The starting design was an 87-residue minibinder that rested one loop and the following helix against a patch of strands and loops on its target, a Fibrobacter succinogenes major paralogous domain-containing protein from an unclassified Fibrobacter. All structures and binding outcomes described here were predicted by computation, and none was measured in an assay.

The target sequence, which may be one domain of the protein: MKNIFARMGVAVLVSAMAFALNACGSDSGSSAGDDPGTSNGNVETSSMIDSRDGQKYKTVKIGKMVWMAENMNYKTAASKCYDDKSENCEKYGRLYTWNDAMNACPGGWHLPNKDEFEGLRTLAGQTAEDIEKAGVVLKSKSGWAENGNGTDDFGFGALPAGDYDGIDDGLFDDEGKRTRFWSSTEESSGNGYYLRLGYNSDNASINSSDKRNGLSVRCVKD

The starting binder sequence: KEKRKKILLMFLDDPEKAIEEIENDEELKKEYADIKEFLEEVLEELSEEELKKFLEIVKGSPDYNDFDDQELFNFMKNKFREFLEKR

A model of the two together, with the target as the first chain:
């Protein structure tokens, strides 16, 4: 039985003492979908594997912090795929109630607090040279309705995953138009804060929602 | 949903007109009592000068007009609480 290696392409000039020259006759059996490695200039990218379910997530360094560059897709009791379709989980990750969101991040990662999202917004606004255009920097380059696509300068790549209304029979809404990311910070006993991006706004805004609603989760490294 | 957002937006421009609209519309009076209660609290708690500042803070967000009705309502409530805390 072969042990799973963490595959890291280490391009280090640490001279290995091995001088056995084997022709690299092995074609790239590499699965093309595993790591497209898209870099946006000076963006530091990597990946991690959630040991709980084996799912892989791209990560990016933004300022001093490392963020997931994909929405969480770890299955919890109350989490859902948009429209209850599994292909939407593959595309957008899952939508979590606030309580499930508090347990969605793998070990070594956490649900961002409000200040961490405000810090992300500040860095994006500095990149845009306009705090009111922070959302342009954070949104993905494709998938947003109308002219809503962002520039994705950090590789954060926020997708317009929509949400669901946990109050009115779990209706899904706003795929292509909005994303909201849960924060660990409560606004009240019934509401949590979130970071909002919309197709029709260049801003990134902090607002609050009933904890029963289903929003996306982006983890940040401890 | 459309009427709730319209009333909230109207309050940002003309608070007295927004209250009159609620009082004159049976649907708004019954279905949107939470909005009425909030708007009346804002008017009760803030001086005329403070009200002008509060409204400018809400309208200073570049996307307040793009929120749905519940987002706008929650945004205004959060800004009101922050305003009172910083008084």

In the binder's loop, P62 lay against target E132 and N203, and D63 formed hydrogen bonds to target S201 and S205. Binder D66 rested on target N200, binder F67 leaned on target R196, and binder D68 made a salt bridge with target R178. From the binder's sixth helix, E71 paired with both of those arginines. Farther along that helix, N74, F75 and N78 shared the hydrogen bonding to the target strand bearing N207 and S208, and R81 formed a salt bridge with target E187. Each design below carried one or more substitutions in the binder and was compared with the baseline, meaning the best design up to that point.

The D68->W design showed a large loss in predicted affinity. Aspartate had supplied a compact negative charge to target R178, whereas tryptophan offered a bulky, neutral ring, and the binder could no longer be placed on the target with confidence. Loss of the salt bridge was a likely cause, perhaps compounded by the added bulk. The starting design remained the baseline.

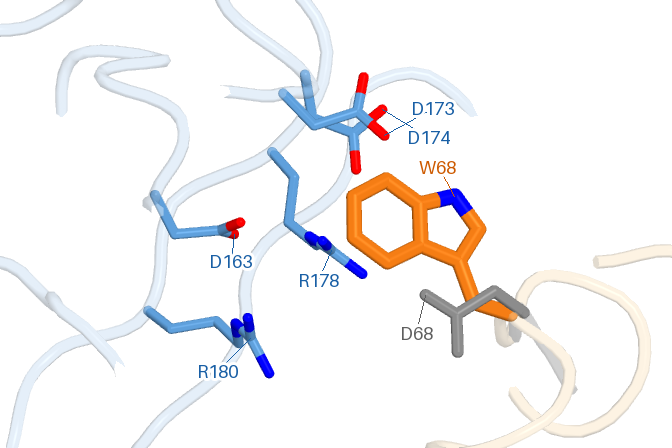
D68->W laid onto the earlier design's pose near target R178 and R180, with the old side chain in gray, the new one in orange and target residues in blue. Here and below, any dashes link polar atoms that lie close in one sampled model; the text counts only contacts that most of the models share.

For K52->E together with P62->S, the result was improved binding in the model. Binder position 52, in the fifth helix, went from having no consistent contact to grazing target V12. At position 62, the packing of proline gave way to backbone and side-chain hydrogen bonds with target E132. The binder shifted, and its D66 gained a backbone hydrogen bond to target R196. Removing proline's constraint may have let the loop settle more favorably, although neither substitution was tested alone. Both were carried forward in the new baseline.

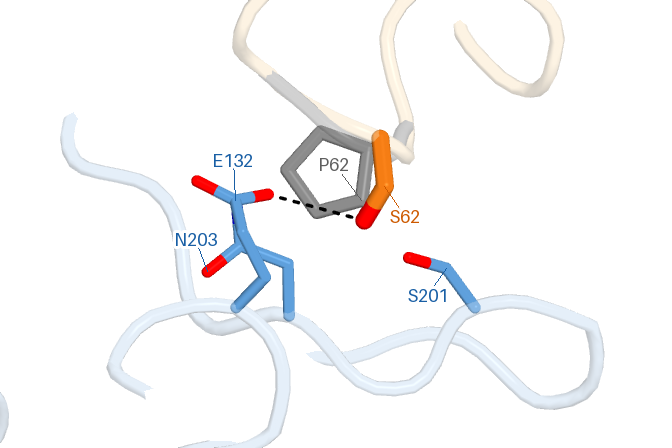
P62->S beside target E132, S201 and N203, with the old binder laid onto the new pose.

In the modelled complex, the K53->I design bound about as favorably as the baseline. The lysine had no regular partner, while isoleucine made a nonpolar contact with target V14. As the pose adjusted, binder S62 lost a hydrogen bond to target E132. The two changes may have offset each other, or both may have mattered little. The substitution was not kept.

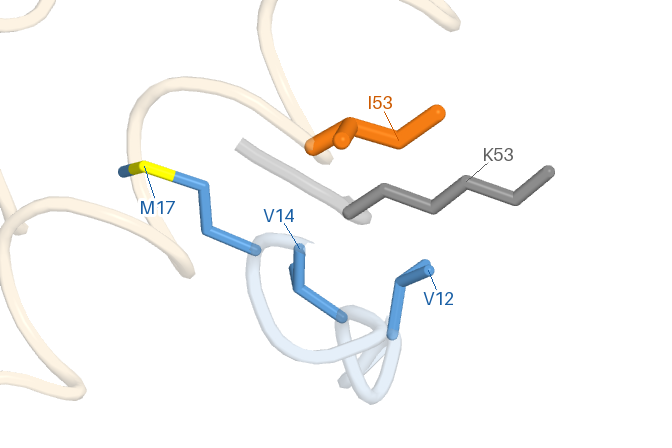
K53->I with target V12, V14 and M17.

D68->E produced much looser predicted binding than the baseline. Glutamate preserved the charge that had paired with target R178 and added only one methylene group, yet no reliable bound arrangement emerged. Negative charge alone therefore seemed insufficient, and the site probably depended on the shorter reach of aspartate or on the loop shape it supported. The binder kept D68.

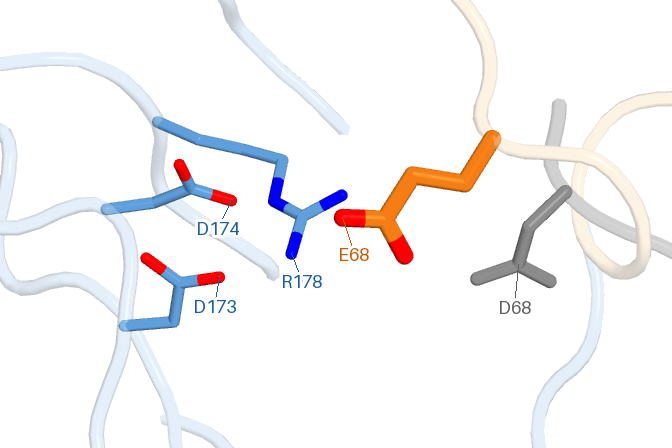
D68->E with target D173, D174 and R178.

Evaluated against the target, N74->L gave a loss in computed affinity. The asparagine had formed a hydrogen bond to the backbone of target S208. Leucine is similar in size but has no polar group on its side chain, and in a shifted pose it only brushed target N191, N207, S208 and S209. A directed bond had apparently been exchanged for very little packing, and the design was set aside.

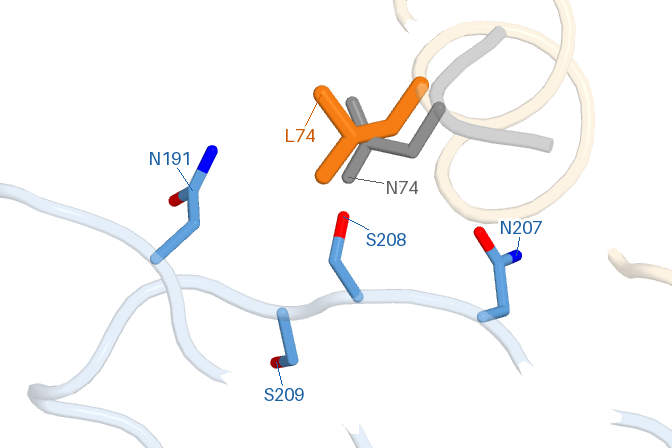
N74->L with target N191, N207, S208 and S209.

The combination of S62->H and D66->Q left predicted binding essentially unaffected. Although the pose moved, histidine still formed a hydrogen bond to target E132 and also lay against it. Glutamine reproduced the contacts of the aspartate, namely the backbone hydrogen bond to target R196 and the hydrogen bond and packing with target N200. This suggested that binder position 66 did not need a negative charge, though compensation between the two substitutions could not be excluded. The baseline was unchanged.

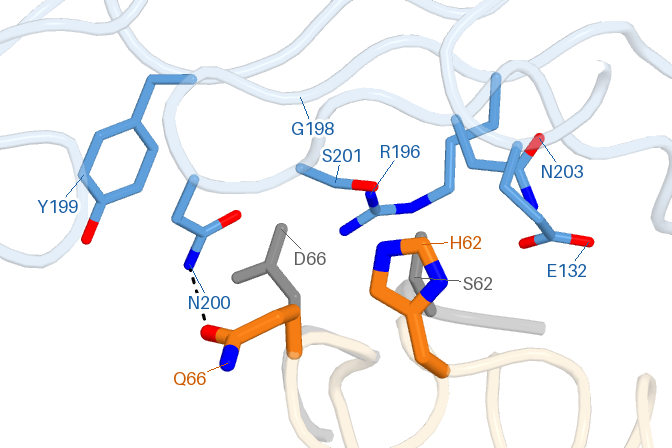
S62->H and D66->Q with target residues including E132, R196 and N200.

The D66->L design was predicted to bind less favorably than the baseline. Leucine settled against target N200 and S201, but the hydrogen bond to N200 and the backbone hydrogen bond to target R196 both disappeared. A new contact between binder N78 and target E187 did not make up the difference. Because a backbone bond needs no particular side-chain chemistry, its loss suggested that the branched leucine had displaced the loop. The substitution was dropped.

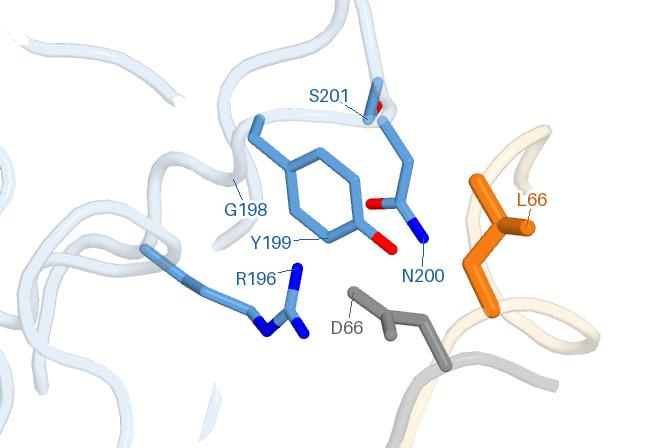
D66->L with target residues including R196, N200 and S201.

Compared with the baseline, S62->Y produced looser binding in the model. Serine's hydrogen bonds to target E132 were lost, and in the shifted complex the tyrosine lay against target R121, N203, A204 and S205. The large ring may have been unable to fit beside E132, and the surface it found instead appeared to be a poor exchange. Serine was retained.

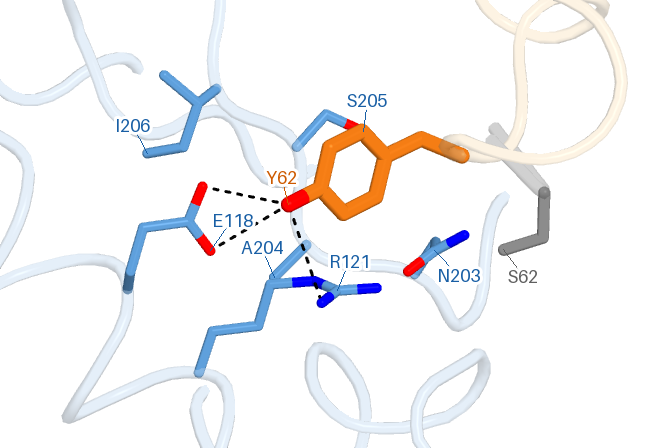
S62->Y near target R121, N203, A204 and S205, with the old binder laid onto the new pose.

The N78->F design registered a loss in predicted affinity. Asparagine had formed hydrogen bonds to target N207 and S208, whereas phenylalanine, after a shift in pose, made only glancing contact with target Y193 and I206. The rigid ring seemed unable to sit closely enough on the strand to repay the polar contacts it removed. The baseline stood.

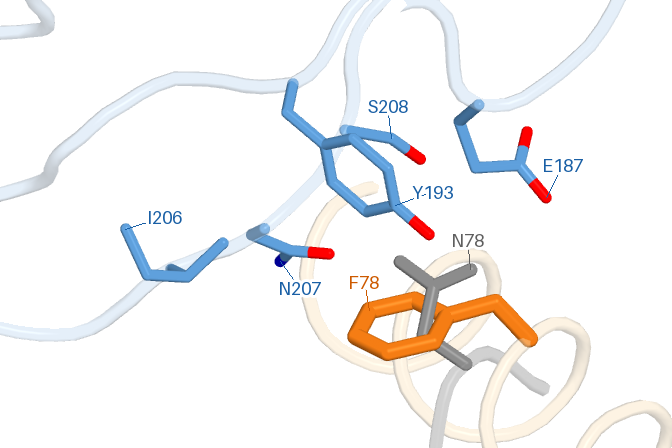
N78->F with target residues including Y193, I206, N207 and S208.

The outcome for F67->H was much poorer computed binding. Phenylalanine had rested on target R196, and with histidine the complex had no dependable geometry. An arginine can pack well against a phenyl ring through both its aliphatic stem and its flat, charged head. The smaller, more polar imidazole was probably a weaker partner, so F67 stayed in the binder.

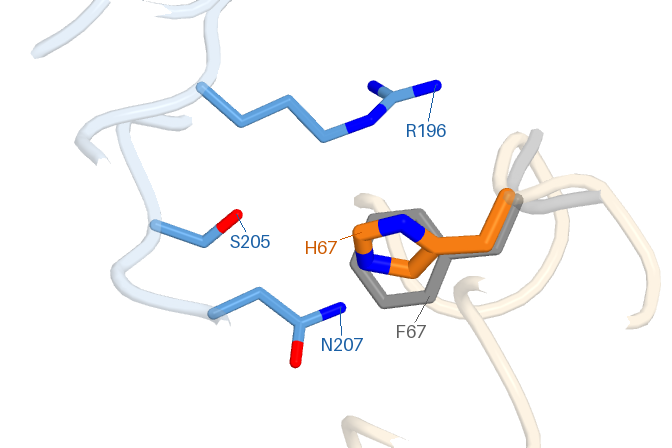
F67->H with target R196, S205 and N207.

In the calculated complex, the D66->A design bound more favorably than the baseline. The pose shifted and the hydrogen bond to target N200 was lost, but alanine still touched that residue and kept the backbone hydrogen bond to target R196. Aspartate and glutamine had also kept this backbone bond, while leucine had not. A plausible reading was that the position mainly served to place the backbone, which a methyl group allowed without crowding and without the cost of stripping water from a polar group. This design became the baseline.

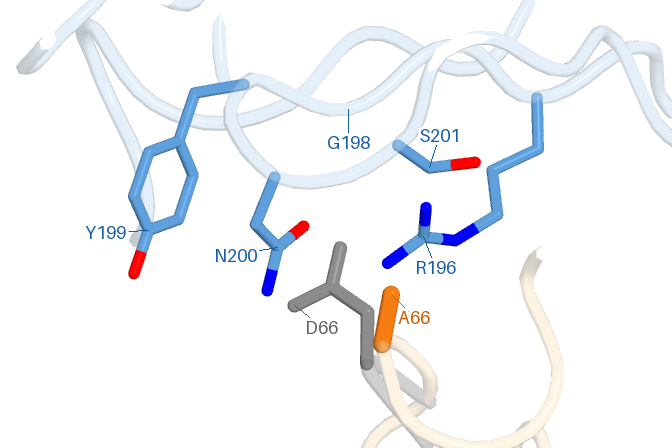
D66->A with target residues including R196, G198 and N200.

S62->G, made on that new baseline, produced roughly equivalent predicted binding. Glycine gave up the hydrogen bonds to target E132 and only skimmed that residue and target N203, while binder F67 gained a contact with target S205 as the pose moved. Serine's bonds thus appeared dispensable, or at least replaceable by small adjustments elsewhere in the loop. Glycine was not carried forward.

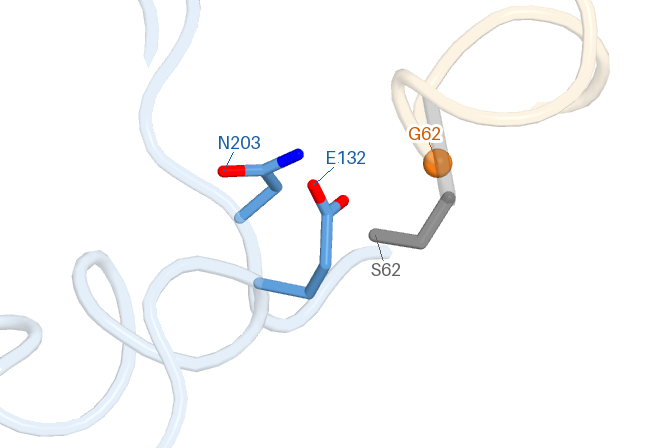
S62->G with target E132 and N203.

The design pairing D68->G with R81->I showed a large loss in modelled affinity. It removed two salt bridges, one to target R178 and one to target E187, and no trustworthy placement of the binder remained. The earlier results at position 68 suggested that losing the aspartate could have been enough, so the separate importance of binder R81 was left unresolved. Neither substitution was kept.

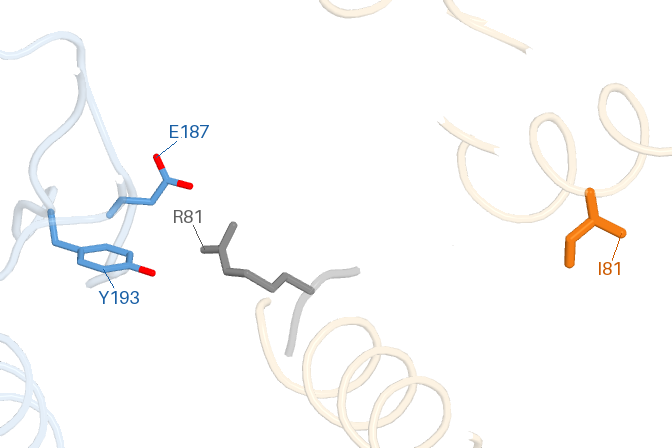
R81->I laid onto the earlier design's pose beside target E187 and Y193.

For E71->K, the prediction was far poorer binding. In the baseline, this glutamate formed salt bridges with target R178 and R196, a hydrogen bond to target Y194 and a backbone hydrogen bond to target N207. With lysine, the model did not settle on a credible complex. Reversing the charge next to two arginines presumably turned attraction into repulsion, and the binder retained E71.

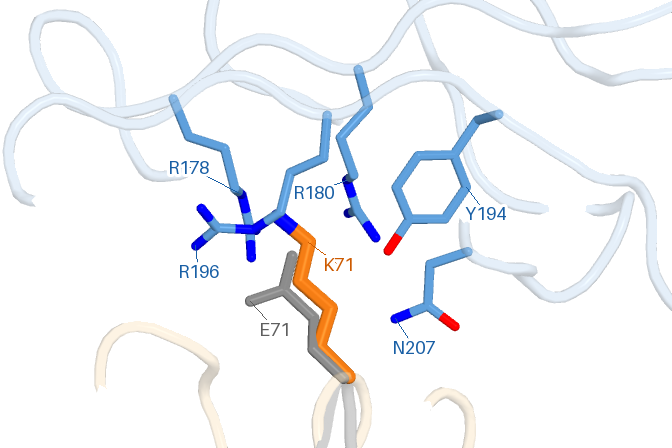
E71->K laid onto the earlier design's pose among target R178, R180, Y194, R196 and N207.

When modelled with the target, the F67->D design bound less favorably than the baseline. An aspartate might have been expected to pair with target R196, on which the phenyl ring had rested, but it found no lasting contact and the binder adopted a different pose. Together with the histidine result, this pointed to a need for nonpolar or phenyl-like packing at this position, despite the positive charge nearby. The design was set aside.

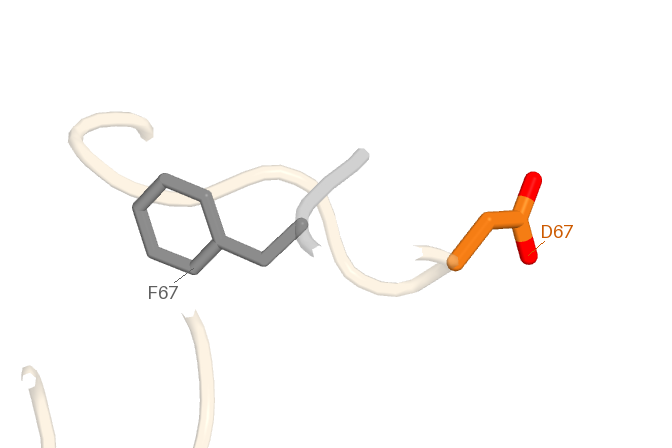
F67->D with the old binder laid onto the new pose and no target residue near enough to be drawn.

S61->T combined with D63->L produced much looser computed binding. Binder S61 had made only faint contact with target E132 and N203, whereas binder D63 had lain against N203 and formed a hydrogen bond to target S205. The new design could not be positioned reliably. Replacing the better-connected aspartate with a hydrophobic residue seemed the likelier cause, but this pair alone could not establish it. The baseline was retained.

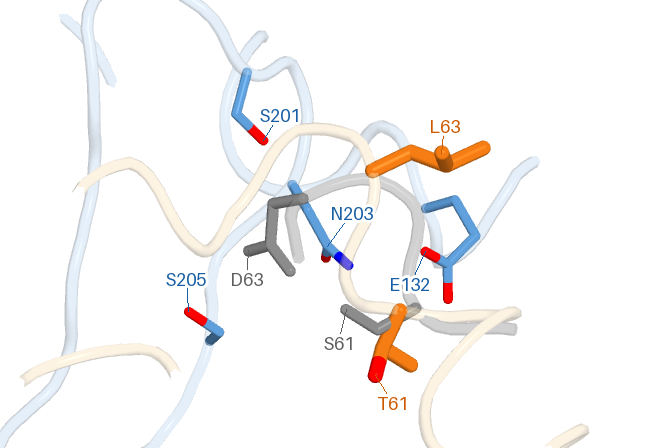
S61->T and D63->L laid onto the earlier design's pose near target E132, S201, N203 and S205.

The design carrying S61->T and S62->N showed no appreciable change in predicted affinity. Threonine remained at the fringe of the interface, as serine had, and asparagine rested on target E132 and formed a hydrogen bond to its backbone. In the shifted pose, binder F67 gained contact with target S205, and binder R81 lost its packing against target E187. The tolerance of threonine here strengthened the case that D63->L had caused the preceding loss. Neither substitution was adopted.

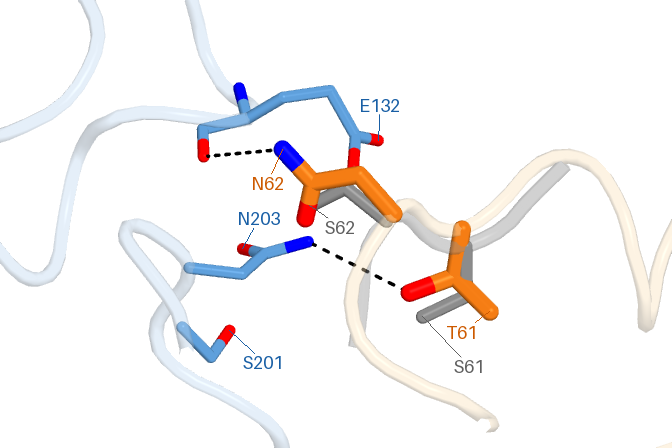
S61->T and S62->N near target E132, S201 and N203, with the old binder laid onto the new pose.

The result of N78->I was improved binding in the model. The hydrogen bonds to target N207 and S208 were lost, but with a shift in pose the isoleucine packed against both residues and against target E187. Phenylalanine had surrendered the same bonds and achieved little contact in return. The difference probably lay in shape, with the compact, branched side chain fitting a surface that the ring could not. The substitution was kept.

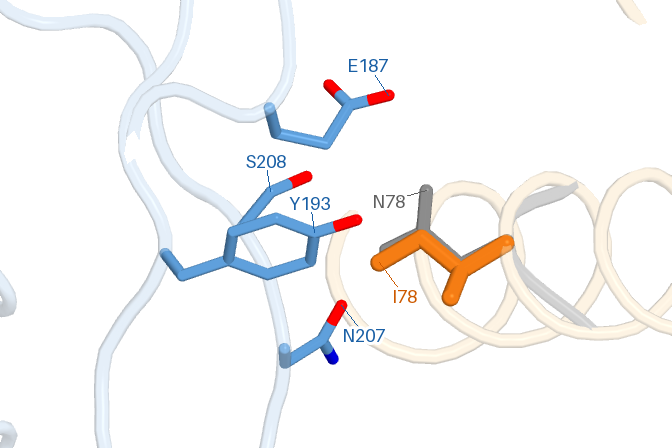
N78->I beside target E187, Y193, N207 and S208, with the old binder laid onto the new pose.

That design was the best of the series. It combined K52->E, P62->S, D66->A and N78->I, and it was predicted to bind far more favorably than the starting design, with a confidently modelled interface.

Its sequence: KEKRKKILLMFLDDPEKAIEEIENDEELKKEYADIKEFLEEVLEELSEEELEKFLEIVKGSSDYNAFDDQELFNFMKIKFREFLEKR

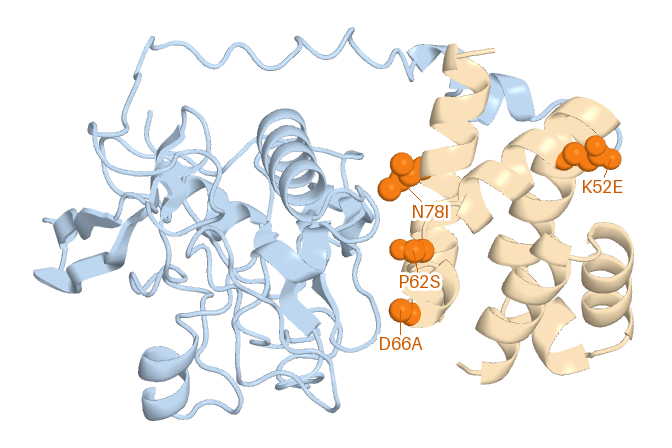
The whole final complex, with the target in pale blue, the binder in pale orange and the side chains that differ from the start as orange spheres.

Overall, the predictions favored a binder organized around target R178 and R196. They called for aspartate at binder position 68 to pair with the first arginine, glutamate at 71 to bridge both, and phenylalanine at 67 to lie against the second. Around this core they favored asparagine at 74 for its bond to the backbone of target S208, and probably aspartate at 63 for its bond to target S205. Binder R81 met target E187 and Y193 in the best design, although its contribution was never isolated.

Elsewhere in the binder, fit appeared to count for more than side-chain hydrogen bonds. The predictions preferred alanine at 66, with the backbone bond to target R196 intact, and isoleucine at 78, against target E187, N207 and S208. Binder position 62 accepted serine or glycine and, in paired substitutions, asparagine or histidine. The changes predicted to be worth avoiding were tyrosine at 62, leucine at 66 or 74 and probably at 63, phenylalanine at 78, a polar replacement at 67, a positive charge at 71, and even a conservative lengthening of the aspartate at 68.